The target is an Asp23/Gls24 family envelope stress response protein from Bacillota.

Target sequence: MEKELKNELGKIIIDEEVIAKIAGIAVMECYGLVGMSSRSVQDGLADLLGWDNISKGVGVEISEDKVQLDLNIIVEYGTNIHEVAHNVMERVRYTLEKNVGIEIITIDVNVRGVRVGDAN

Starting antibody Fv, numbered sequentially along each chain: VH: EVQLVESGGGLVQPGGSLRLSCAASGFTLSNYFMHWVRQAPGKGLEWVGALNRGGNPGYNSNLKSRFTISRDTSKNTVYLQMNSLRAEDTAVYYCARLGDPPGTYGFAYWGQGTLVTVSS VL: DIQMTQSPSSLSASVGDRVTITCRASESFALFRSWYQQKPGKAPKLLIYNDDELESGVPSRFSGSGSGTDFTLTISSLQPEDFATYYCKQLYDFRFTFGQGTKVEIK

This is the structural model for those sequences.
């Protein structure tokens, strides 16, 4: 699905999937994250999305001139969840504004689980 | 100081296997995406694949059935397991890391490379 | 998959020349472009990342620019140490794709 977005030079026609993929890259760079999830799982543990499916952890809704994002993250055990969520919001906003030219973004972060990092 | 040192290259017959190592120093391996990039003699650069921070791999679609990327965080080392090798896999194999800070999508750090030659 | 096509494949230039190398993506949303310099027997060296950001320690005569599918590396005044092969790269959907390379030779 294609959407129109405005920036300082004119308008951008962009697929919601492209926004989701760019946001997913930005989320995965944040410290304190194990990964993303798109659903709840049994035993209170959310499934980690594989490399090819990270964008499925990002919900995108475009209404008029506003883009709303819904991010589903799994945080590393022992981190400050409030700080991780805040850093995720800031990184995603910056990345989309710089690379897509989005001027208005509402970002919701859902912490779907807490995991110990890579066990090897 | 960040350093990457590849090893394990050599001569191998078609159909054979090799495991390459990339020893990292100056940073904690599990805090970064780690990449493999190859270059056939006289040819350009080709991305092979990577591990994300969670240890989940992504691959060039043409290679994913034969190559496996893994790591040992206790040794701060990334591996590339190559199976069913073919003549076209002859190349110098580089280990690479993205730059700092987060949001830098360029390979700022490279190893010296290790040569793999697939020949009867 | 997004493909990256560089042009020209090679060029001859003199010290002091302005050199422009173009990289074209197969899709209009190839993003996070970077440029690399490589000399024979050496690993690539990052010049430009995130489309137009100059890597630390890289001379200001190097710049990146462009929009849509066409991106350029410009060397404003070619120096003797700039004779090398140059590669563009992009990132989309956690996939990295390099251009085929451009060899810059002494005229």
């Amino acid at each position: 699905m294609e959407k129109e977005l405005k920036n300082e030079l004119g308008k951008i026609i962009i697929d919601e999937e492209v926004i989701a993929k760019i946001a997913g890259i930005a989320v995965m760079e944040c410290y304190g994250l194990v990964g993303m999830s798109s659903r709840s799982v049994q035993d209170g543990l959310a499934d980690l999305l594989g490399w090819d499916n990270i964008s499925k952890g990002v919900g995108v809704e475009i209404s008029e001139d506003k883009v709303q994002l819904d991010l589903n993250i799994i945080v590393e055990y022992g981190t400050n969840i409030h700080e991780v969520a805040h850093n995720v919001m800031e990184r995603v906003r910056y990345t989309l504004e710089k690379n897509v030219g989005i001027e208005i973004i509402t970002i919701d972060v859902n912490v779907r689980g807490v995991r110990v990092g890579d066990a090897n | 100081e960040v350093q990457l040192v590849e090893s394990g290259g050599g001569l191998v017959q078609p159909g054979g296997s090799l495991r390459l190592s990339c020893a990292a120093s100056g940073f904690t391996l599990s805090n970064y995406f780690m990449h493999w990039v190859r270059q056939a003699p006289g040819k350009g650069l080709e991305w092979v694949g990577a591990l994300n921070r969670g240890g989940n791999p992504g691959y060039n679609s043409n290679l994913k059935s034969r190559f496996t990327i893994s790591r040992d965080t206790s040794k701060n080392t990334v591996y590339l397991q190559m199976n069913s090798l073919r003549a076209e896999d002859t190349a110098v194999y580089y280990c690479a890391r993205l730059g700092d800070p987060p949001g830098t999508y360029g390979f700022a750090y490279w190893g010296q490379g290790t040569l793999v030659t697939v020949s009867s | 998959d997004i493909q990256m096509t560089q042009s020209p494949s090679s060029l001859s230039a003199s010290v002091g020349d302005r050199v422009t190398i173009t990289c074209r993506a197969s899709e209009s949303f190839a993003l996070f472009r970077s440029w690399y310099q490589q000399k024979p027997g050496k690993a690539p060296k990052l010049l430009i990342y995130n489309d137009d950001e100059l890597e630390s320690g890289v001379p200001s005569r190097f710049s990146g620019s462009g929009s849509g599918t066409d991106f350029t590396l410009t060397i404003s005044s070619l120096q003797p140490e700039d004779f090398a092969t140059y590669y563009c790269k992009q990132l989309y959907d956690f996939r990295f794709t390099f251009g085929q390379g451009t060899k810059v030779e002494i005229k």

All structures and outcomes here were computed, and none has been tested by experiment.

## Mutant 1: CDR-H1 and CDR-L3

With H:F33→I and L:R95→Y, the first mutant ranked far below the starting design. (H: and L: mark the heavy and light chains; unprefixed residues are the target's.) H:F33 had packed against M28 and W51, while L:R95 formed a salt bridge with D52. The edits removed an aromatic face and a positive charge together, and the mutant had no reliable pose to show which mattered more.

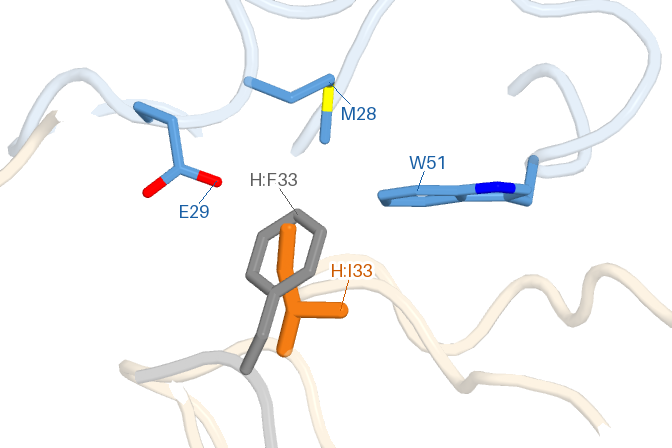
H:F33→I beside M28, E29 and W51, with the old side chain gray, the new one orange and target residues blue. In every panel, a dashed line is a polar contact in that particular model; only those that persist from model to model count as bonds in the text.

## Mutant 2: CDR-L3

L:D93→G was predicted to bind much more weakly than the starting design. The aspartate had rested against K21 and paired with its charge. Glycine can do neither and also loosens the backbone, either of which might explain why the antibody could no longer be placed with confidence.

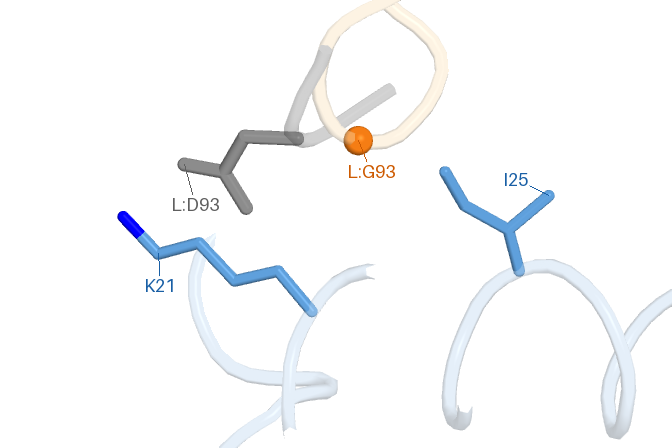
L:D93→G laid onto the earlier pose, with K21 and I25.

## Mutant 3: CDR-L1

The edit L:F32→I scored far below the starting design. The phenylalanine had lain against I25 and T95 on the target's helices, and no dependable pose emerged without it. Isoleucine is also hydrophobic, but shorter and branched near the backbone, so the site seemed to need the reach or flat face of a ring.

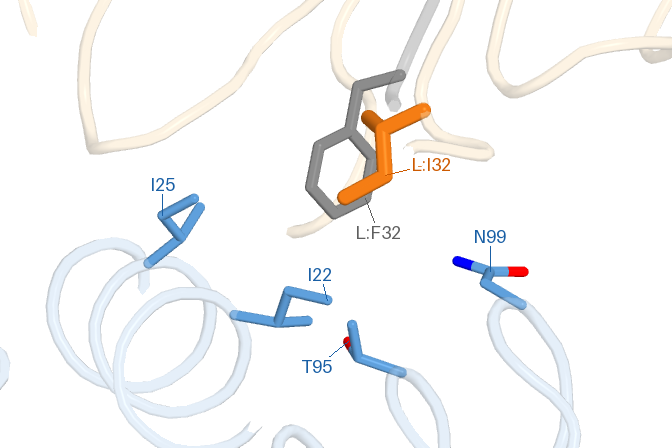
L:F32→I with I22, I25, T95 and N99.

## Mutant 4: CDR-H2 and CDR-L3

Together, H:P57→L and L:F94→W were predicted to destabilize the complex severely, so the starting design remained the best design so far. H:P57 had only grazed W51, whereas L:F94 nestled among G24, I25, M28, W51 and I54 and hydrogen-bonded to W51 through its backbone. Tryptophan may have overfilled that pocket, but the mutant's pose was uncertain, and losing the proline could also have reshaped CDR-H2.

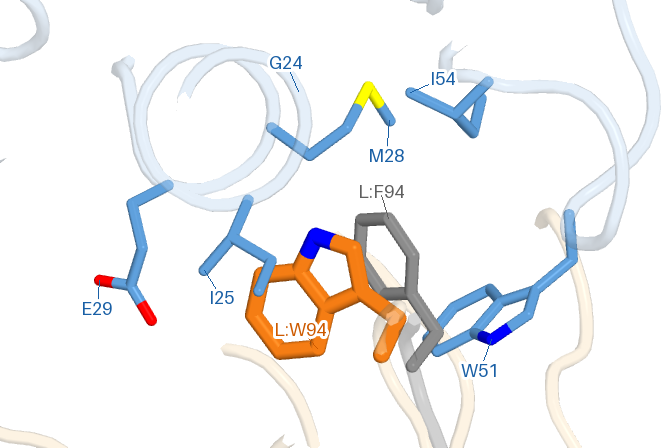
L:F94→W among G24, I25, M28, E29, W51 and I54.

## Mutant 5: CDR-H1 and CDR-H3

H:N31→S with H:T104→N ranked higher than the starting design, and both edits were carried forward. H:N31 had made no persistent contact, but the serine hydrogen-bonded to E76. H:T104 had only brushed E29, whereas the asparagine's backbone bonded to Y31.

Elsewhere, H:H35 gained a hydrogen bond to E29 and H:N56 engaged G50 and the W51 backbone, while contacts such as H:P102 to R91 and L:F29 to V18 disappeared. The benefit may have come from this broader resettling, and neither edit could be credited alone.

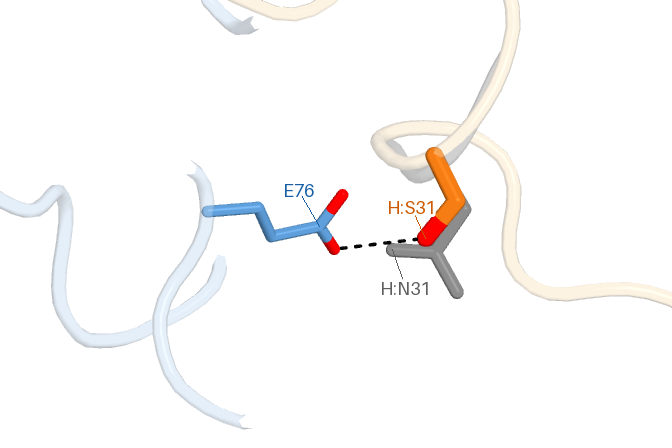
H:N31→S near E76, with the old binder laid onto the new pose.

## Mutant 6: CDR-L3

L:L91→W was predicted to bind far more weakly than the best design so far, mutant 5. The leucine had packed against I25 and M28, a good match of flexible hydrophobic side chains. The mutant yielded no trustworthy pose, plausibly because a rigid indole had too little room there.

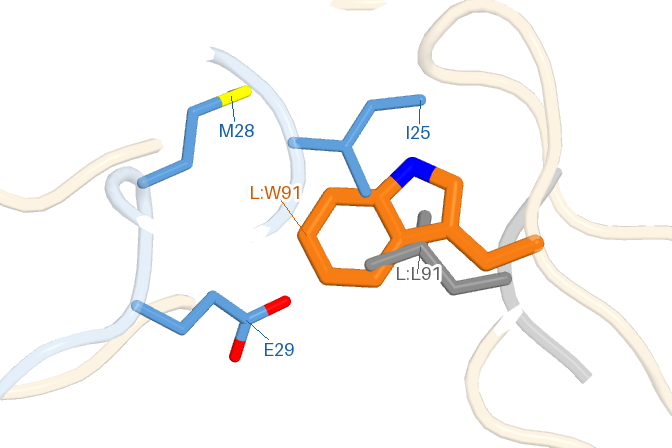
L:L91→W with I25, M28 and E29.

## Mutant 7: CDR-H2 and CDR-H3

The pair H:R53→P and H:Y105→F scored below mutant 5. The arginine had hydrogen-bonded to the backbone of E29, C30 and L33, and its own backbone bonded to R115. Proline, which cannot donate hydrogen bonds, simply packed on M28.

The pose shifted, and residue H:105 went from touching E29, C30 and Y31 to touching I25 and E29. New backbone bonds to V34 and L49 appeared, but the bonds to E76 and from H:H35 to E29 were lost. Removing the arginine's network was a likely cost, though it was not tested separately.

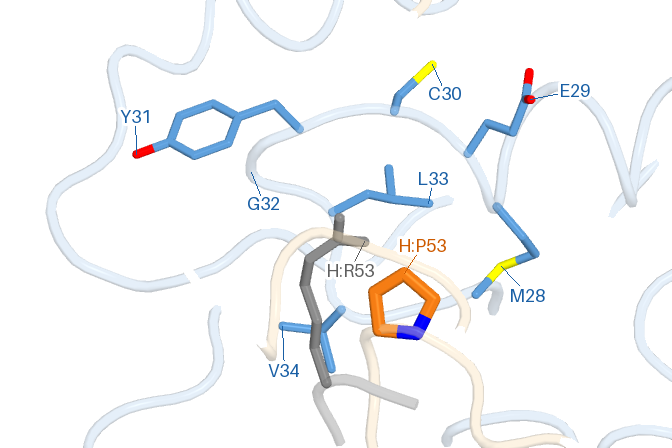
H:R53→P beside the target stretch from M28 to V34.

## Mutant 8: CDR-H3 and CDR-L3

Combining H:D100→V with L:F96→L left the ranking about level with mutant 5, and neither edit was kept. H:D100 had skimmed Y31 and L:F96 had packed on E29; neither replacement held a steady contact. Other losses, including H:S31 to E76, may have been offset by H:N52 and H:R53 engaging M28 and by H:G103 bonding to E29.

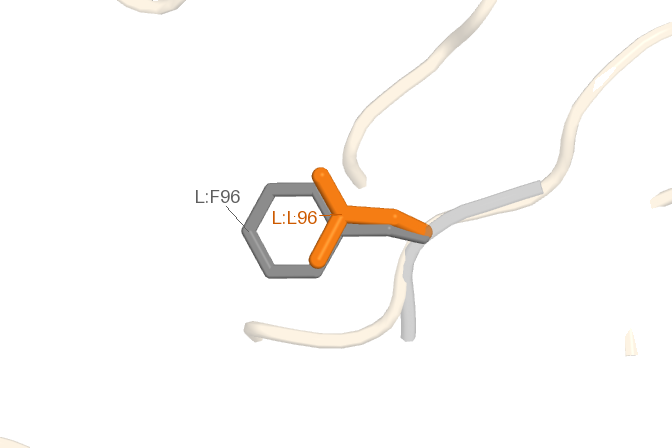
L:F96→L, with the old binder laid onto the new pose and no target residue close enough to draw.

## Mutant 9: CDR-H3

On its own, H:P101→E was predicted to destabilize the complex greatly relative to mutant 5. The proline had packed against Y31, and its replacement left no convincing pose. Proline offers an aromatic ring a compact nonpolar surface and also restrains its own loop, and a flexible, charged glutamate probably served neither role.

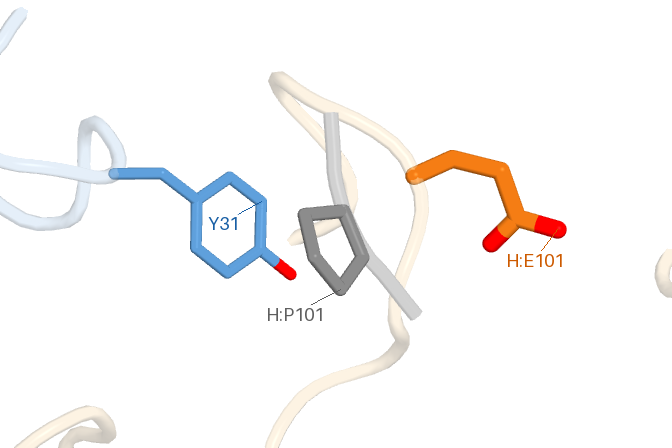
H:P101→E laid onto the earlier pose, next to Y31.

## Mutant 10: CDR-L1

L:F32→W was predicted to bind more tightly than mutant 5 and became the best design so far. The phenylalanine had by then been packing on A26 and R91. Tryptophan kept only the R91 contact, and H:Y105 also came to rest on R91. A broad indole suits the flat, charged end of an arginine, and a preference for large rings would fit the isoleucine result, but the contacts explained the gain only partly.

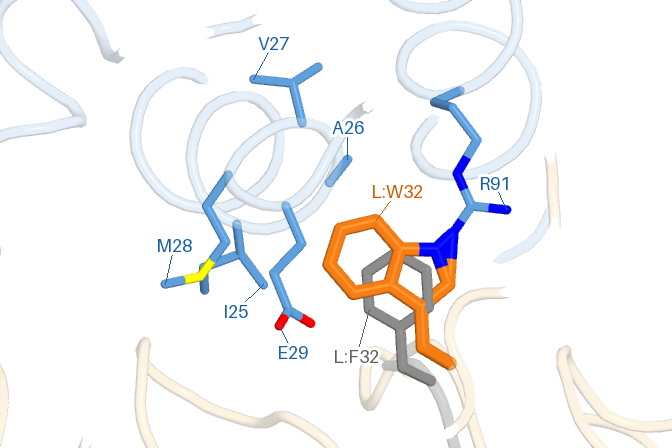
L:F32→W with I25 through E29 and R91.

## Mutant 11: CDR-L3

L:L91→W, now made alongside L:W32, ranked far lower than mutant 10. The leucine had still been sitting against I25 and M28, and tryptophan again gave no reliable placement. The same result in both backgrounds strengthened the inference that space here was limited.

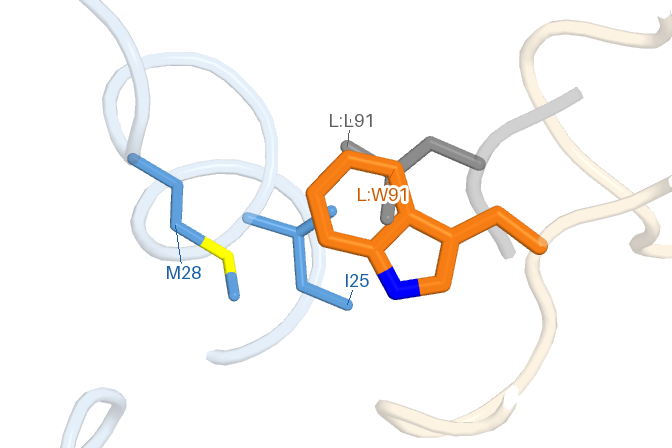
L:L91→W with I25 and M28.

## Mutant 12: CDR-H3 and CDR-L2

H:Y105→F together with L:N50→R was predicted to stabilize the complex relative to mutant 10, making this the best design so far. The pose shifted. H:Y105 had touched E29, C30, Y31 and R91, whereas the phenylalanine settled against I25, M28, E29 and W51, a largely hydrophobic patch suited to a ring without a hydroxyl.

L:N50 had hardly reached R91. The longer arginine formed a salt bridge with E29 and hydrogen-bonded to T95 and N99, although it lay near the like charge of R91. H:R53 also gained a hold on M28 and H:P101 on C30, while H:S31 lost E76. Both edits looked chemically sensible, but neither was isolated, and H:F105 had also appeared in the lower-ranked mutant 7.

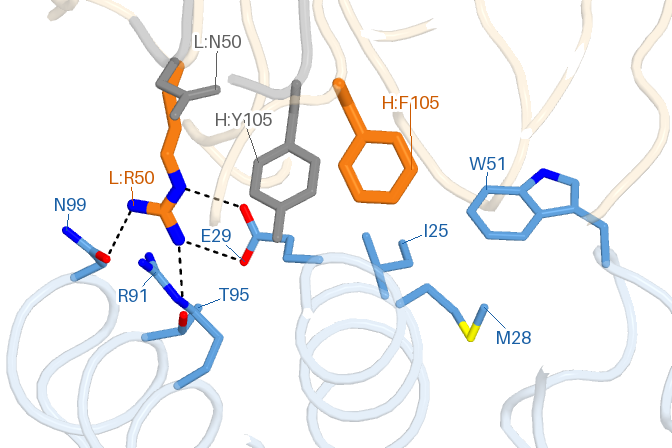
H:Y105→F and L:N50→R with I25, M28, E29, W51, R91, T95 and N99, the old binder laid onto the new pose.

## Mutant 13: CDR-L1

The reversion L:W32→F scored far below mutant 12. In the shifted pose, tryptophan had spanned I22, I25, A26, E29 and T95 and hydrogen-bonded to E29. Phenylalanine reached only I25 and A26, and the heavy chain lost packing on M28, C30 and V34 while gaining some on E29 and W51. This single edit confirmed the predicted preference for tryptophan, probably for both its area and its ring NH.

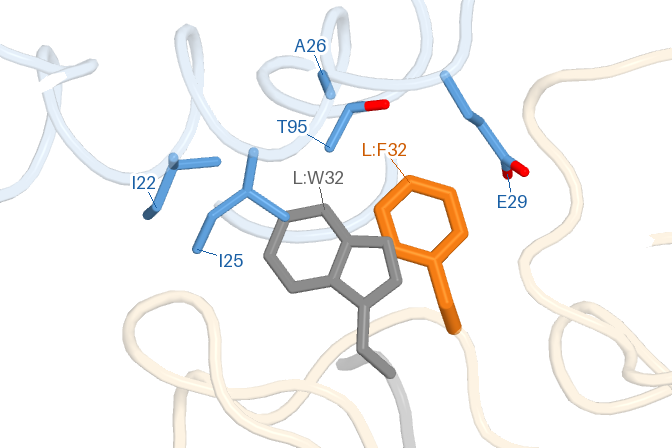
L:W32→F with I22, I25, A26, E29 and T95.

## Mutant 14: CDR-H3

With H:N104→T, another reversion, the antibody was predicted to bind more weakly than mutant 12. The asparagine had only grazed E29 and the threonine made no lasting contact, so direct interactions did not explain the drop. H:R53 lost its packing on M28, H:F105 left W51 and L:R50 lost its bond to T95, despite some new contacts elsewhere. Asparagine may therefore have helped indirectly, by shaping CDR-H3.

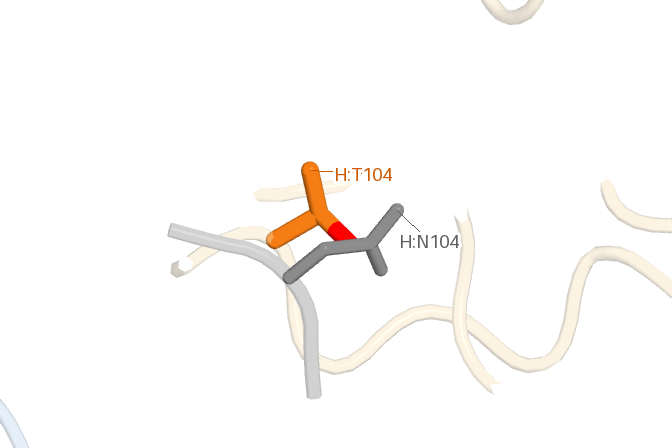
H:N104→T, with no target residue close enough to draw.

## Mutant 15: CDR-H2 and CDR-H3

H:R53→P combined with H:P101→E ranked far lower than mutant 12. The arginine had bonded to the backbone of M28, C30 and L33 and packed on M28 and V34. The proline had packed on C30 and Y31, with a backbone bond to Y31. No credible pose remained, but since H:P101→E had been very costly alone, the share due to H:R53→P was unclear.

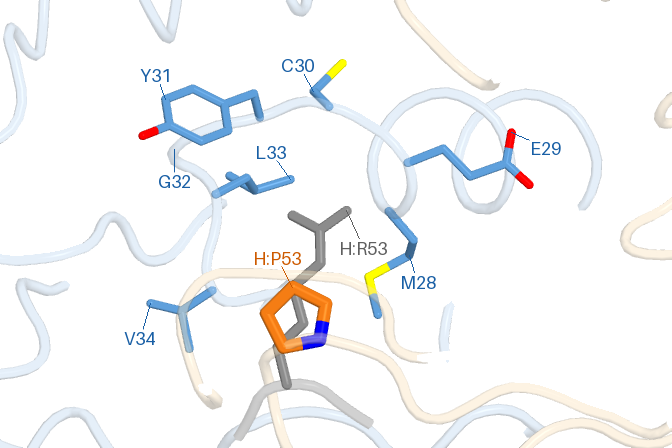
H:R53→P alongside target residues M28 to V34.

## Mutant 16: CDR-H3

Made singly in mutant 12, H:P101→E was predicted to bind much more weakly. In place of the proline's hold on C30 and Y31, glutamate managed only a glancing contact with Y31. The backbone bond from H:G103 to E29 went too, as did H:F105 on W51 and L:R50 to T95, suggesting that the proline organized more than its own contacts. A new salt bridge from H:K64 to D52 did not compensate.

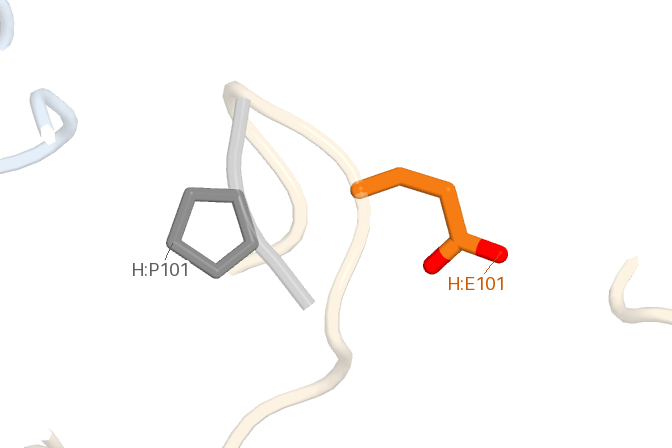
H:P101→E, with the old binder laid onto the new pose and no target residue near enough to show.

## Mutant 17: CDR-H3 and CDR-L3

H:P101→E paired with L:R95→Q scored far below mutant 12. The glutamate held no steady contact, and H:G103 and H:F105 again lost E29 and W51, respectively. L:R95 had already lost its starting salt bridge, and glutamine made no stable contact either, so losing the proline was the likelier cause.

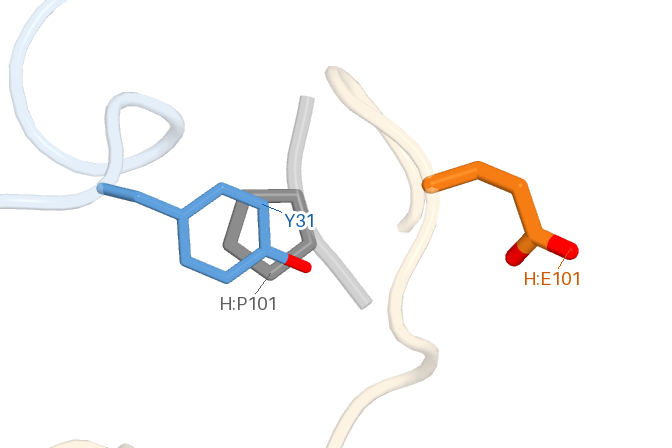
H:P101→E near Y31, with the old binder laid onto the new pose.

## What the target wants

Mutant 12 was the best design overall, ranking far above the start with a confidently predicted interface. It carried H:N31→S, H:T104→N, H:Y105→F, L:F32→W and L:N50→R.

Final sequence: VH: EVQLVESGGGLVQPGGSLRLSCAASGFTLSSYFMHWVRQAPGKGLEWVGALNRGGNPGYNSNLKSRFTISRDTSKNTVYLQMNSLRAEDTAVYYCARLGDPPGNFGFAYWGQGTLVTVSS VL: DIQMTQSPSSLSASVGDRVTITCRASESFALWRSWYQQKPGKAPKLLIYRDDELESGVPSRFSGSGSGTDFTLTISSLQPEDFATYYCKQLYDFRFTFGQGTKVEIK

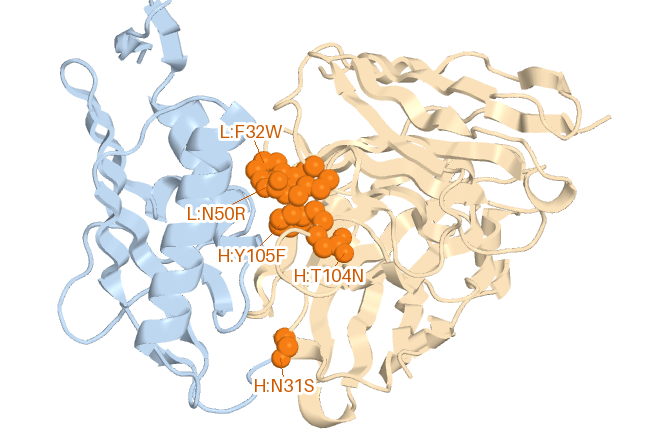
The final complex, with the target pale blue, the binder pale orange and side chains that differ from the start as orange spheres.

The predictions favored close-fitting hydrophobic cover over I22, I25, M28 and W51. L:32 did best as tryptophan and L:91 as leucine, with phenylalanines at H:33, H:105 and L:94 completing the patch, though those were never varied alone. Charged partners bordered it: aspartate at L:93 for K21, and arginine at L:50 for E29, which also accepted a hydrogen bond from L:W32.

Along the target's stretch from M28 to V34, the predictions favored arginine at H:53 to bond with the backbone, proline at H:101 against C30 and Y31, and asparagine at H:104, apparently for loop shape. H:S30, H:R71 and H:T73 added polar contacts around R115 and D118 to N120, but were untested.

The changes to avoid were a smaller side chain at L:32, tryptophan at L:91, glycine at L:93 and glutamate at H:101. Proline at H:53, isoleucine at H:33 and tryptophan at L:94 were also suspect, although each appeared only in company with another edit.